# Mutating an antibody Fv against a TetR C-terminal domain-containing protein

The target is a tetracycline repressor TetR C-terminal domain-containing protein from Pseudonocardiaceae.

Target sequence: MKPGSDPVSPELREGIALLAAYLLSSGRRLLEETPGYALYRLLEGARRALELLETAGEATPDLVAVRSQLDGVVFGPPADRDFATLLDNLCAGLVTALTQPDTAAEPAP

Starting Fv, numbered sequentially along each chain: VH: EVQLQQSGAELVRPGASVKLSCTASGFTLKKYEIHWVKQRPEQGLEWIGRIYAKSNNRRYAPKFQDKATITADTSSNTAYLQLSSLTSEDTAVYYCTRVYRPATGEFDYWGQGTTLTVSS VL: DIQMTQTTSSLSASLGDRVTISCRASQDIMNLLNWYQQKPDGTVKLLIYYTKRLDSGVPSRFSGSGSGTDYSLTISNLEQEDIATYFCQQFLGTPYTFGGGTKLEIK

The predicted pose of the binder on its target:
């Protein structure tokens, strides 16, 4: 731990470790799984990361919006869609959320 | 309406082979993984394997690697399970099912099941 | 292989009761757990996916909970049509595995 930083809560530490386990397990499975599933596992990984921020009380409204879009992709009907445009929009939304200087974290409704 | 219609009951002798069918309606089979599951009262539900017909990608549980062959005919929207060298251990109900969401892996629709009886 | 255990193989309850069916995984399955209902005629139906999300058309008296290795299916206000066997299933890795099932009977 660097001097001057707040300690990470046990709950957040566990959540980050479980996210790493999810990503490693997904990678191992993708060596043997149906091609194309990698995209959905990466989207679920991103969704889990943003969910951790919300649980920790650190998610801004813009970050919650990105997580909500990810919910719609991960839990919605599978569909033929323009994934390049979807990913570009998600990345742009995330970048915008992370570069807002005065954004305060609020609990999701 | 989404349906998986399975072939009828089979009575076969030990040592024979059998091919069970599973025809999809209401969706295009090659866009989804089709899985096969075996059920015996004392063994419960056992995953046999699956096929993704779009890429002809197949995987089997190790227990079934030398017993089962899963294929698909995309022109007839039908998946098949072939079982070889039949024994009394193969007497069971066999289900086909599909995975709907890749991230959550749920089997959202199941065929009605095909009863296979292997008797001497 | 990931072992899925439902220690209660059968149970009886009265109409209107709340019933909880347990499922334990041999390792953390990261909420990748689904629940199925098998009616006496053999018909299998998805109830819950991703631990707690109800499938379309499933009555709200069904709910799921859990994390890590321990998961539960709860049926509130038990009805006659709930006579069935309930299975959990993990989707973390192949071979995909099911719990042994819990047969529910109503008195």
């Amino acid at each position: 731990m660097k001097p001057g930083s707040d300690p990470v809560s046990p709950e957040l530490r566990e959540g980050i470790a479980l996210l790493a386990a999810y990503l490693l397990s997904s990678g191992r499975r993708l060596l043997e799984e149906t091609p194309g599933y990698a995209l959905y596992r990466l989207l679920e990984g991103a969704r889990r990361a943003l969910e951790l921020l919300e649980t920790a009380g650190e998610a801004t409204p813009d970050l919650v919006a990105v997580r909500s879009q990810l919910d719609g992709v991960v839990f919605g009907p599978p569909a033929d869609r323009d994934f390049a445009t979807l990913l570009d929009n998600l990345c742009a939304g995330l970048v915008t959320a992370l570069t807002q200087p005065d954004t305060a974290a609020e609990p999701a409704p | 309406e989404v349906q998986l219609q399975q072939s009828g009951a089979e009575l076969v002798r030990p040592g024979a082979s059998v091919k069970l069918s599973c025809t999809a309606s209401g969706f295009t089979l090659k866009k989804y993984e089709i899985h096969w599951v075996k059920q015996r009262p004392e063994q419960g539900l056992e995953w046999i394997g699956r096929i993704y017909a779009k890429s002809n990608n197949r995987r089997y549980a190790p227990k079934f690697q030398d017993k089962a062959t899963i294929t698909a005919d995309t022109s007839s929207n039908t998946a098949y399970l072939q079982l070889s060298s039949l024994t009394s251990e193969d007497t069971a109900v066999y289900y086909c099912t599909r995975v709907y969401r890749p991230a959550t892996g749920e089997f959202d629709y199941w065929g009605q099941g095909t009863t296979l009886t292997v008797s001497s | 292989d990931i072992q899925m255990t439902q220690t209660t193989s059968s149970l009886s309850a009265s109409l209107g009761d709340r019933v909880t069916i347990s499922c334990r995984a041999s390792q953390d399955i990261m909420n990748l757990l689904n629940w199925y209902q098998q009616k006496p005629d053999g018909t299998v139906k998805l109830l819950i996916y991703y631990t707690k999300r109800l499938d379309s058309g499933v009555p709200s008296r069904f709910s799921g909970s859990g994390s890590g290795t321990d998961y539960s299916l709860t049926i509130s206000n038990l009805e006659q049509e709930d006579i069935a066997t309930y299975f959990c299933q993990q989707f973390l890795g192949t071979p995909y595995t099911f719990g042994g099932g819990t047969k529910l009977e109503i008195k």

All structures here are computed, as is every judgment that a mutation strengthens, weakens or preserves binding; nothing is measured.

## Mutant 1

Q: Is heavy Y100V + P102F predicted to outperform the starting sequence at binding?

A: No, it underperforms, and the starting sequence remains the parent. In CDR-H3, heavy Y100 lies against target P77 and P78, and heavy P102 against target Y37 and Y40. The mutant cannot be placed reliably. Losing an aromatic ring or the loop's rigid proline could each be responsible.

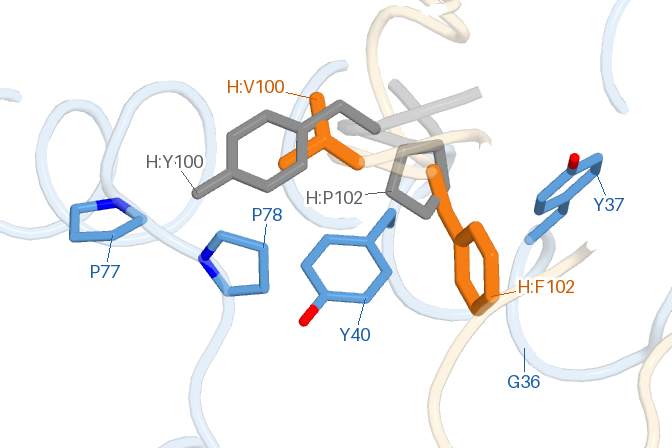
Heavy Y100V + P102F near target Y37, Y40, P77 and P78, with old side chains gray, new ones orange and target residues blue. The close-ups each come from a single predicted structure, whose polar contacts are dashed; the text follows the consensus of the predictions, so the two can differ.

## Mutant 2

Q: With heavy V99I + R101Q, would the modelled binder hold the target more firmly?

A: No, far less firmly, so the parent stays. Heavy V99 only grazes target Y37, whereas heavy R101 rests on target F75 and hydrogen-bonds to the backbone of F75 and G76. No dependable pose emerges. Glutamine, shorter and uncharged, may be unable to replace arginine where this target helix meets a loop.

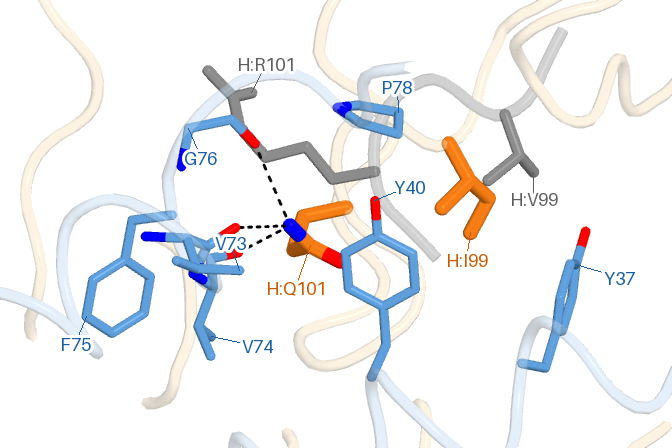
Heavy V99I + R101Q near target Y37, F75 and G76.

## Mutant 3

Q: How would you describe the predicted impact of light M30L + L32E on binding?

A: Positive, most likely, and this becomes the parent sequence. In CDR-L1, light L30 keeps methionine's contacts with target A21 and Y22 and its backbone hydrogen bond to R48. Light L32 hardly reaches the target, but glutamate there forms salt bridges with target R41 and R48. That charge pairing plausibly explains the gain, though it is not tested alone. Heavy E33 meanwhile loses its bonds to target T34 and Y37.

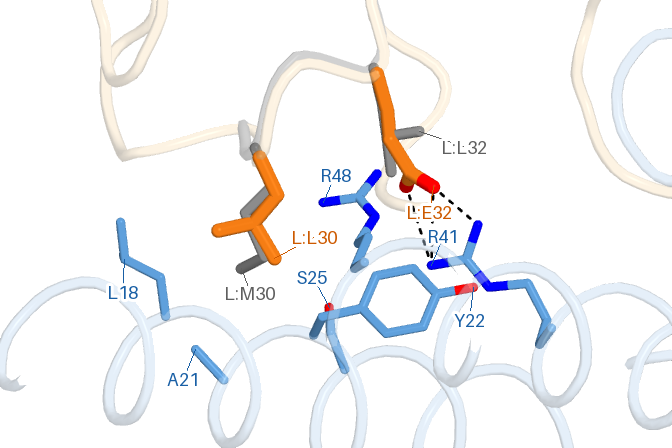
Light M30L + L32E near target A21, Y22, R41 and R48.

## Mutant 4

Q: Is heavy R101S + light L30Y expected to bind better than the parent sequence?

A: No, far worse, and both mutations are dropped. The mutant's position on the target is uncertain. Serine is probably too short for heavy R101's bonds to the target backbone at V74 to G76, while tyrosine may crowd the spot light L30 fills beside target A21 and Y22.

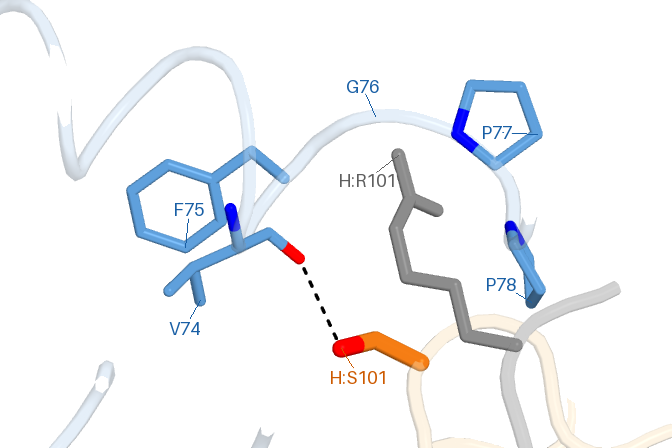
Heavy R101S near target V74, F75 and G76.

## Mutant 5

Q: Would light L92A + G93S give a firmer predicted hold?

A: No, about as firm as before, so the parent stays. Both CDR-L3 residues only brush the helix around target R29. Light A92 gains a backbone hydrogen bond to R29 and light S93 remains marginal, while light E32 loses its salt bridge to target R48. These shifts may offset each other.

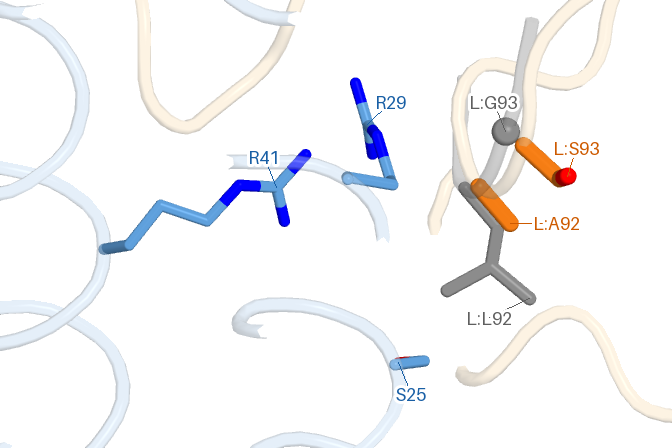
Light L92A + G93S near target S25, R29 and R41.

## Mutant 6

Q: What is the expected effect of heavy R59K + light G93A on binding?

A: Negligible, most likely, and neither is kept. In CDR-H2, heavy R59 leans on target E32, and lysine turns this into a salt bridge. Light A93, like glycine, scarcely meets target R29. Exchanging one positive side chain for another seems to matter little here.

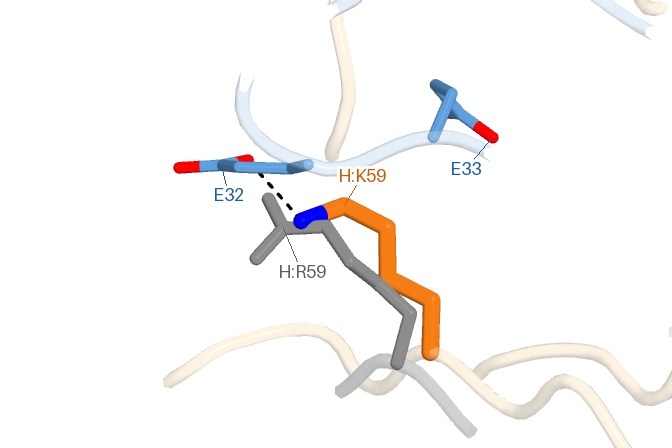
Heavy R59K near target E32 and E33.

## Mutant 7

Q: Does heavy R50Y + R59N outperform the parent sequence in predicted binding?

A: No, they perform alike, so the parent stays. Heavy R50's salt bridge to target E33 becomes a tyrosine hydrogen bond, and heavy N59 largely gives up arginine's contact with target E32. These acidic residues apparently do not require positive partners.

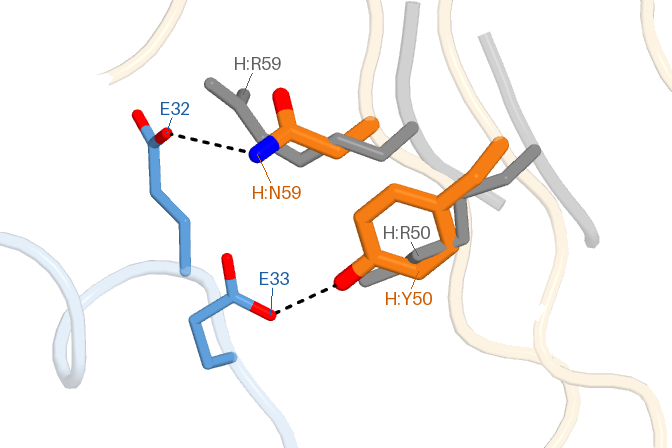
Heavy R50Y + R59N near target E32 and E33.

## Mutant 8

Q: Given heavy P102R + light Y49F, would the modelled grip be firmer?

A: No, less firm, and both are dropped. Heavy position 102 trades proline's contact with target Y40 for contact and a backbone hydrogen bond with Y37. Light F49, in the framework, settles against target F75, which tyrosine only skims. However, light E32 loses target R41 and heavy R101 loses its bond to target V74, perhaps because removing proline reshapes CDR-H3.

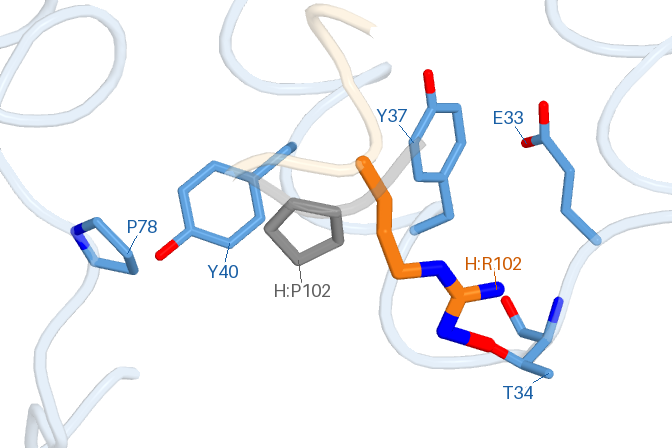
Heavy P102R near target Y37 and Y40.

## Mutant 9

Q: How would you describe the predicted impact of light Y49V + Y50A?

A: Strongly negative, most likely, so the parent stays. Light Y49 is peripheral, but light Y50 in CDR-L2 lies against target E44 and F75. No trustworthy pose is found. Removing both rings probably leaves this helical surface poorly covered.

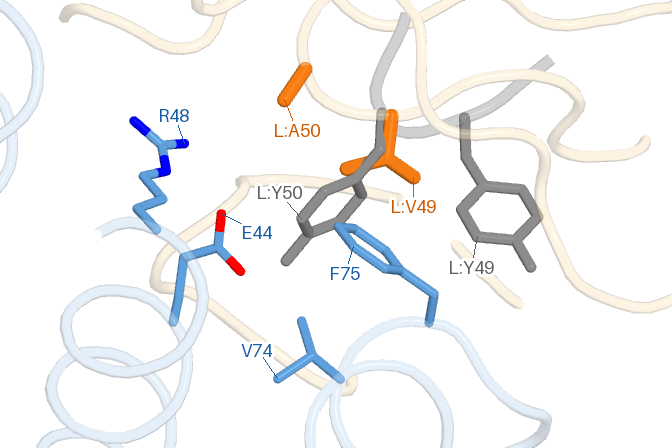
Light Y49V + Y50A near target E44, R48 and F75.

## Mutant 10

Q: Is light L30R + G93A predicted to outperform the parent sequence?

A: No, it falls far short, cannot be positioned reliably and is dropped. Light G93A, at the fringe near target R29, is tolerated in mutant 6, so suspicion falls on light L30R. It would replace leucine's nonpolar contact with target A21 and Y22 with a positive charge near target R48.

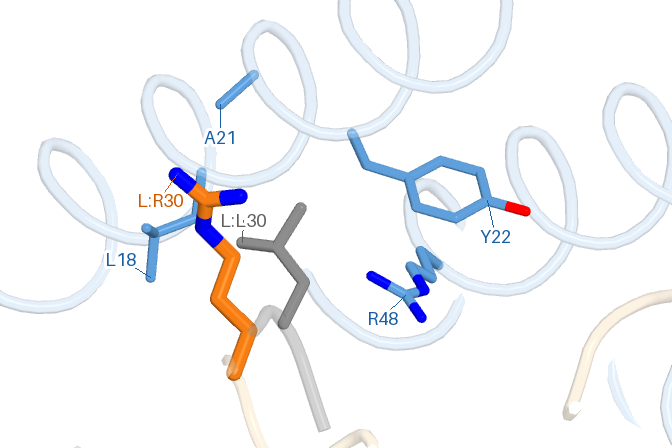
Light L30R near target A21, Y22 and R48.

## Mutant 11

Q: Would heavy R101K + P102V tighten the predicted hold?

A: No, it loosens, and the parent stays. Heavy K101 lies against target Y40, giving up arginine's contact with F75 and its bonds to the backbone of V74 to G76. Heavy V102 keeps proline's contact with target Y40 and adds V74. Positive charge alone seems insufficient at 101, though the proline's loss may also contribute.

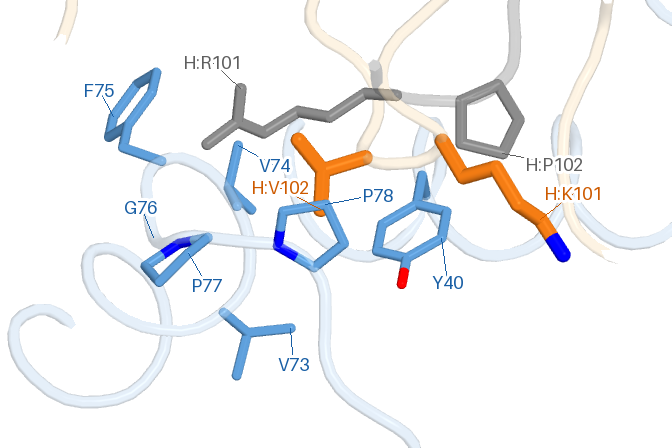
Heavy R101K + P102V near target Y40, V74, F75 and G76.

## Mutant 12

Q: What is the expected effect of heavy R101L + light Y50F on binding?

A: Strongly negative, most likely, so neither is kept. Both parent residues touch target F75, and the mutant has no convincing pose. Leucine's side chain cannot hydrogen-bond to the target backbone, and phenylalanine lacks tyrosine's hydroxyl near target E44. Nonpolar contact alone probably does not satisfy this patch.

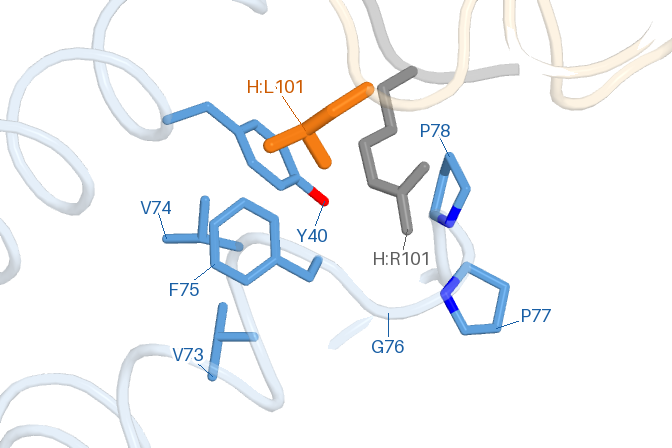
Heavy R101L near target V74, F75 and G76.

## Mutant 13

Q: Does heavy S55E + G105S outperform the parent sequence in predicted binding?

A: Yes, and it becomes the new parent. Heavy G105 has no steady contact, but serine there hydrogen-bonds to target R29. Heavy E55 extends serine's faint contact with target T34 toward P35 and G36. Heavy E33 regains target T34 and Y37 and no longer sits close to the like-charged target E33. The new bonds and eased repulsion may all help, but neither mutation is isolated.

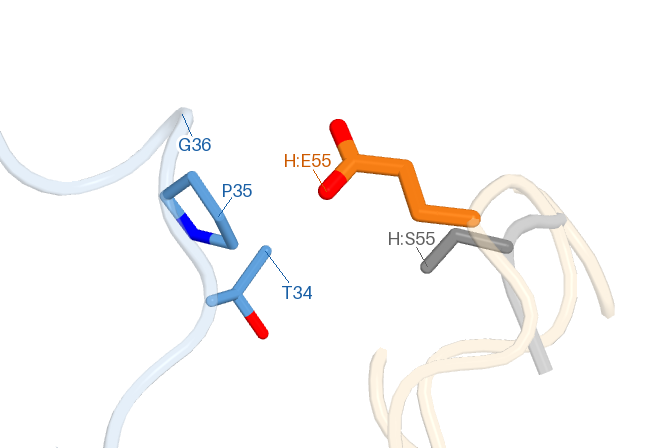
Heavy S55E near target T34, P35 and G36.

## Mutant 14

Q: With heavy E55L + light Y50E, would the modelled binder hold on more firmly?

A: No, far less firmly, so the parent stays. Heavy L55, like glutamate, only skims target P35. In this parent, light Y50 hydrogen-bonds to target E44, R47 and R48 and lies against R48 and F75; glutamate offers only a salt bridge to R48. Heavy R101 also loses its bonds to target F75 and G76. The charge pair seems a poor trade for tyrosine's ring and hydroxyl.

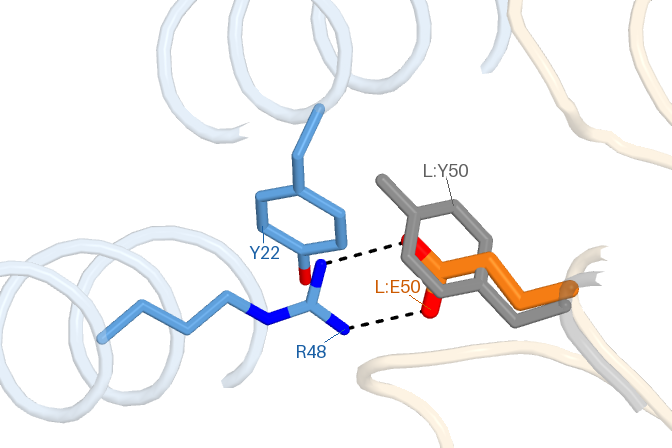
Light Y50E near target Y22 and R48, with the old binder overlaid on the new pose.

## Mutant 15

Q: How would you describe the predicted impact of heavy S105D + light L92W?

A: Strongly negative, most likely, and both are dropped. Heavy D105 turns serine's hydrogen bond to target R29 into a salt bridge and bonds to Y37, but sits close to the negative target E33. Light W92 touches target S25 as leucine does, while light Y96 loses its packing against target R29. Charge repulsion, tryptophan's bulk or both may be to blame.

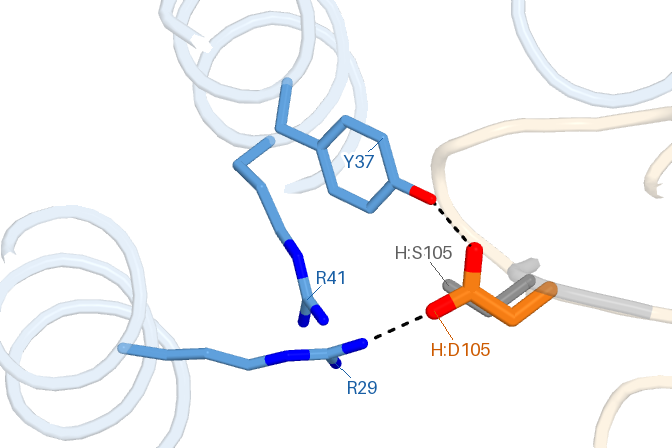
Heavy S105D near target R29, Y37 and R41.

## Mutant 16

Q: Is heavy Y52H + N57S expected to outperform the parent sequence?

A: Yes, and it becomes the new parent. Heavy H52 keeps tyrosine's contact with target T34 and adds Y37. Heavy S57, like asparagine, only brushes target T34 and P35. Heavy E55 now rests on target T34 and hydrogen-bonds to the G36 backbone, suggesting that the smaller pair lets CDR-H2 fit more closely.

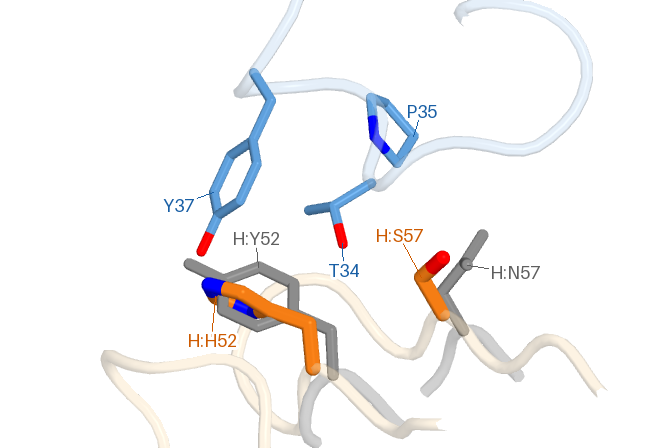
Heavy Y52H + N57S near target T34, P35 and Y37.

## Mutant 17

Q: Would heavy L29I + E106D give a firmer predicted hold?

A: No, about as firm as before, so the parent stays. Neither position, in CDR-H1 and CDR-H3 respectively, contacts the target steadily before or after these conservative changes. Contacts around target G76 to P78 rearrange with no evident net effect.

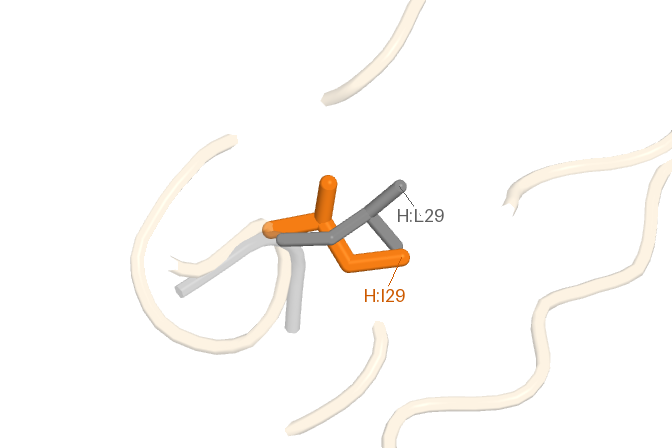
Heavy L29I, with no target residue close enough to be drawn.

## Mutant 18

Q: What is the expected effect of heavy Y32H + light Y50E on binding?

A: Negative, most likely, and neither is kept. Heavy H32 settles against target P78, which tyrosine only grazes, but heavy Y100 loses that contact. Light E50 again swaps tyrosine's contacts with target E44, R47, R48 and F75 for a salt bridge to R48. Its decline alongside different partners points to light Y50E as the likely cause.

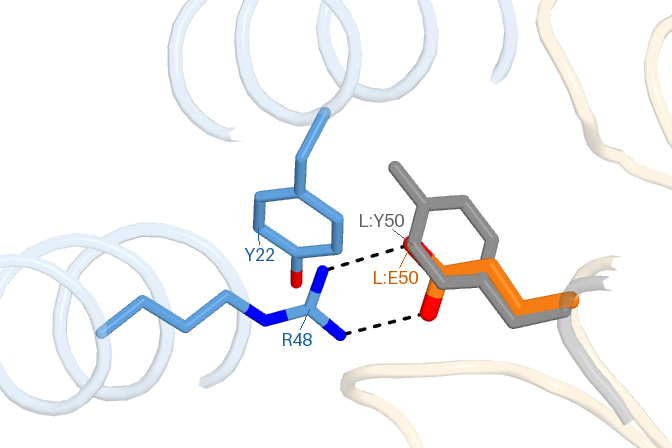
Light Y50E near target Y22 and R48, with the old binder overlaid on the new pose.

## The resulting design

Mutant 16 is the best overall, with a confidently modelled interface and far better predicted binding than the start. It carries light M30L + L32E and heavy Y52H + S55E + N57S + G105S.

Final sequence: VH: EVQLQQSGAELVRPGASVKLSCTASGFTLKKYEIHWVKQRPEQGLEWIGRIHAKENSRRYAPKFQDKATITADTSSNTAYLQLSSLTSEDTAVYYCTRVYRPATSEFDYWGQGTTLTVSS VL: DIQMTQTTSSLSASLGDRVTISCRASQDILNELNWYQQKPDGTVKLLIYYTKRLDSGVPSRFSGSGSGTDYSLTISNLEQEDIATYFCQQFLGTPYTFGGGTKLEIK

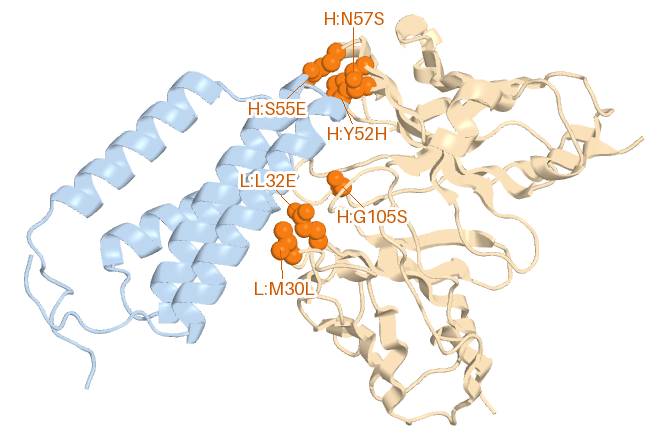
The final complex, with the target pale blue, the binder pale orange and side chains that differ from the start as orange spheres.

## What this target wants from a binder

Around target F75, the predictions favor arginine at heavy 101 to bond with the target backbone, proline at heavy 102 against target Y37 and Y40, and tyrosine at light 50 to cover F75 while bonding to E44, R47 and R48. Every mutant replacing one of these fares worse, though always with a second mutation present. Heavy Y100, against target P77 and P78, also looks worth keeping.

They also favor leucine at light 30 beside target A21 and Y22, glutamate at light 32 facing target R41 and R48, and small, neutral serine at heavy 105 for target R29. Along target T34 to Y37, heavy H52, E55 and S57 fit well together. Heavy 50 and 59 and light 93 appear tolerant of the changes tried.

The predictions argue against arginine or tyrosine at light 30, glutamate at light 50, and aspartate at heavy 105 paired with tryptophan at light 92. A new salt bridge seems to help only when it neither displaces a richer set of contacts nor brings like charges together.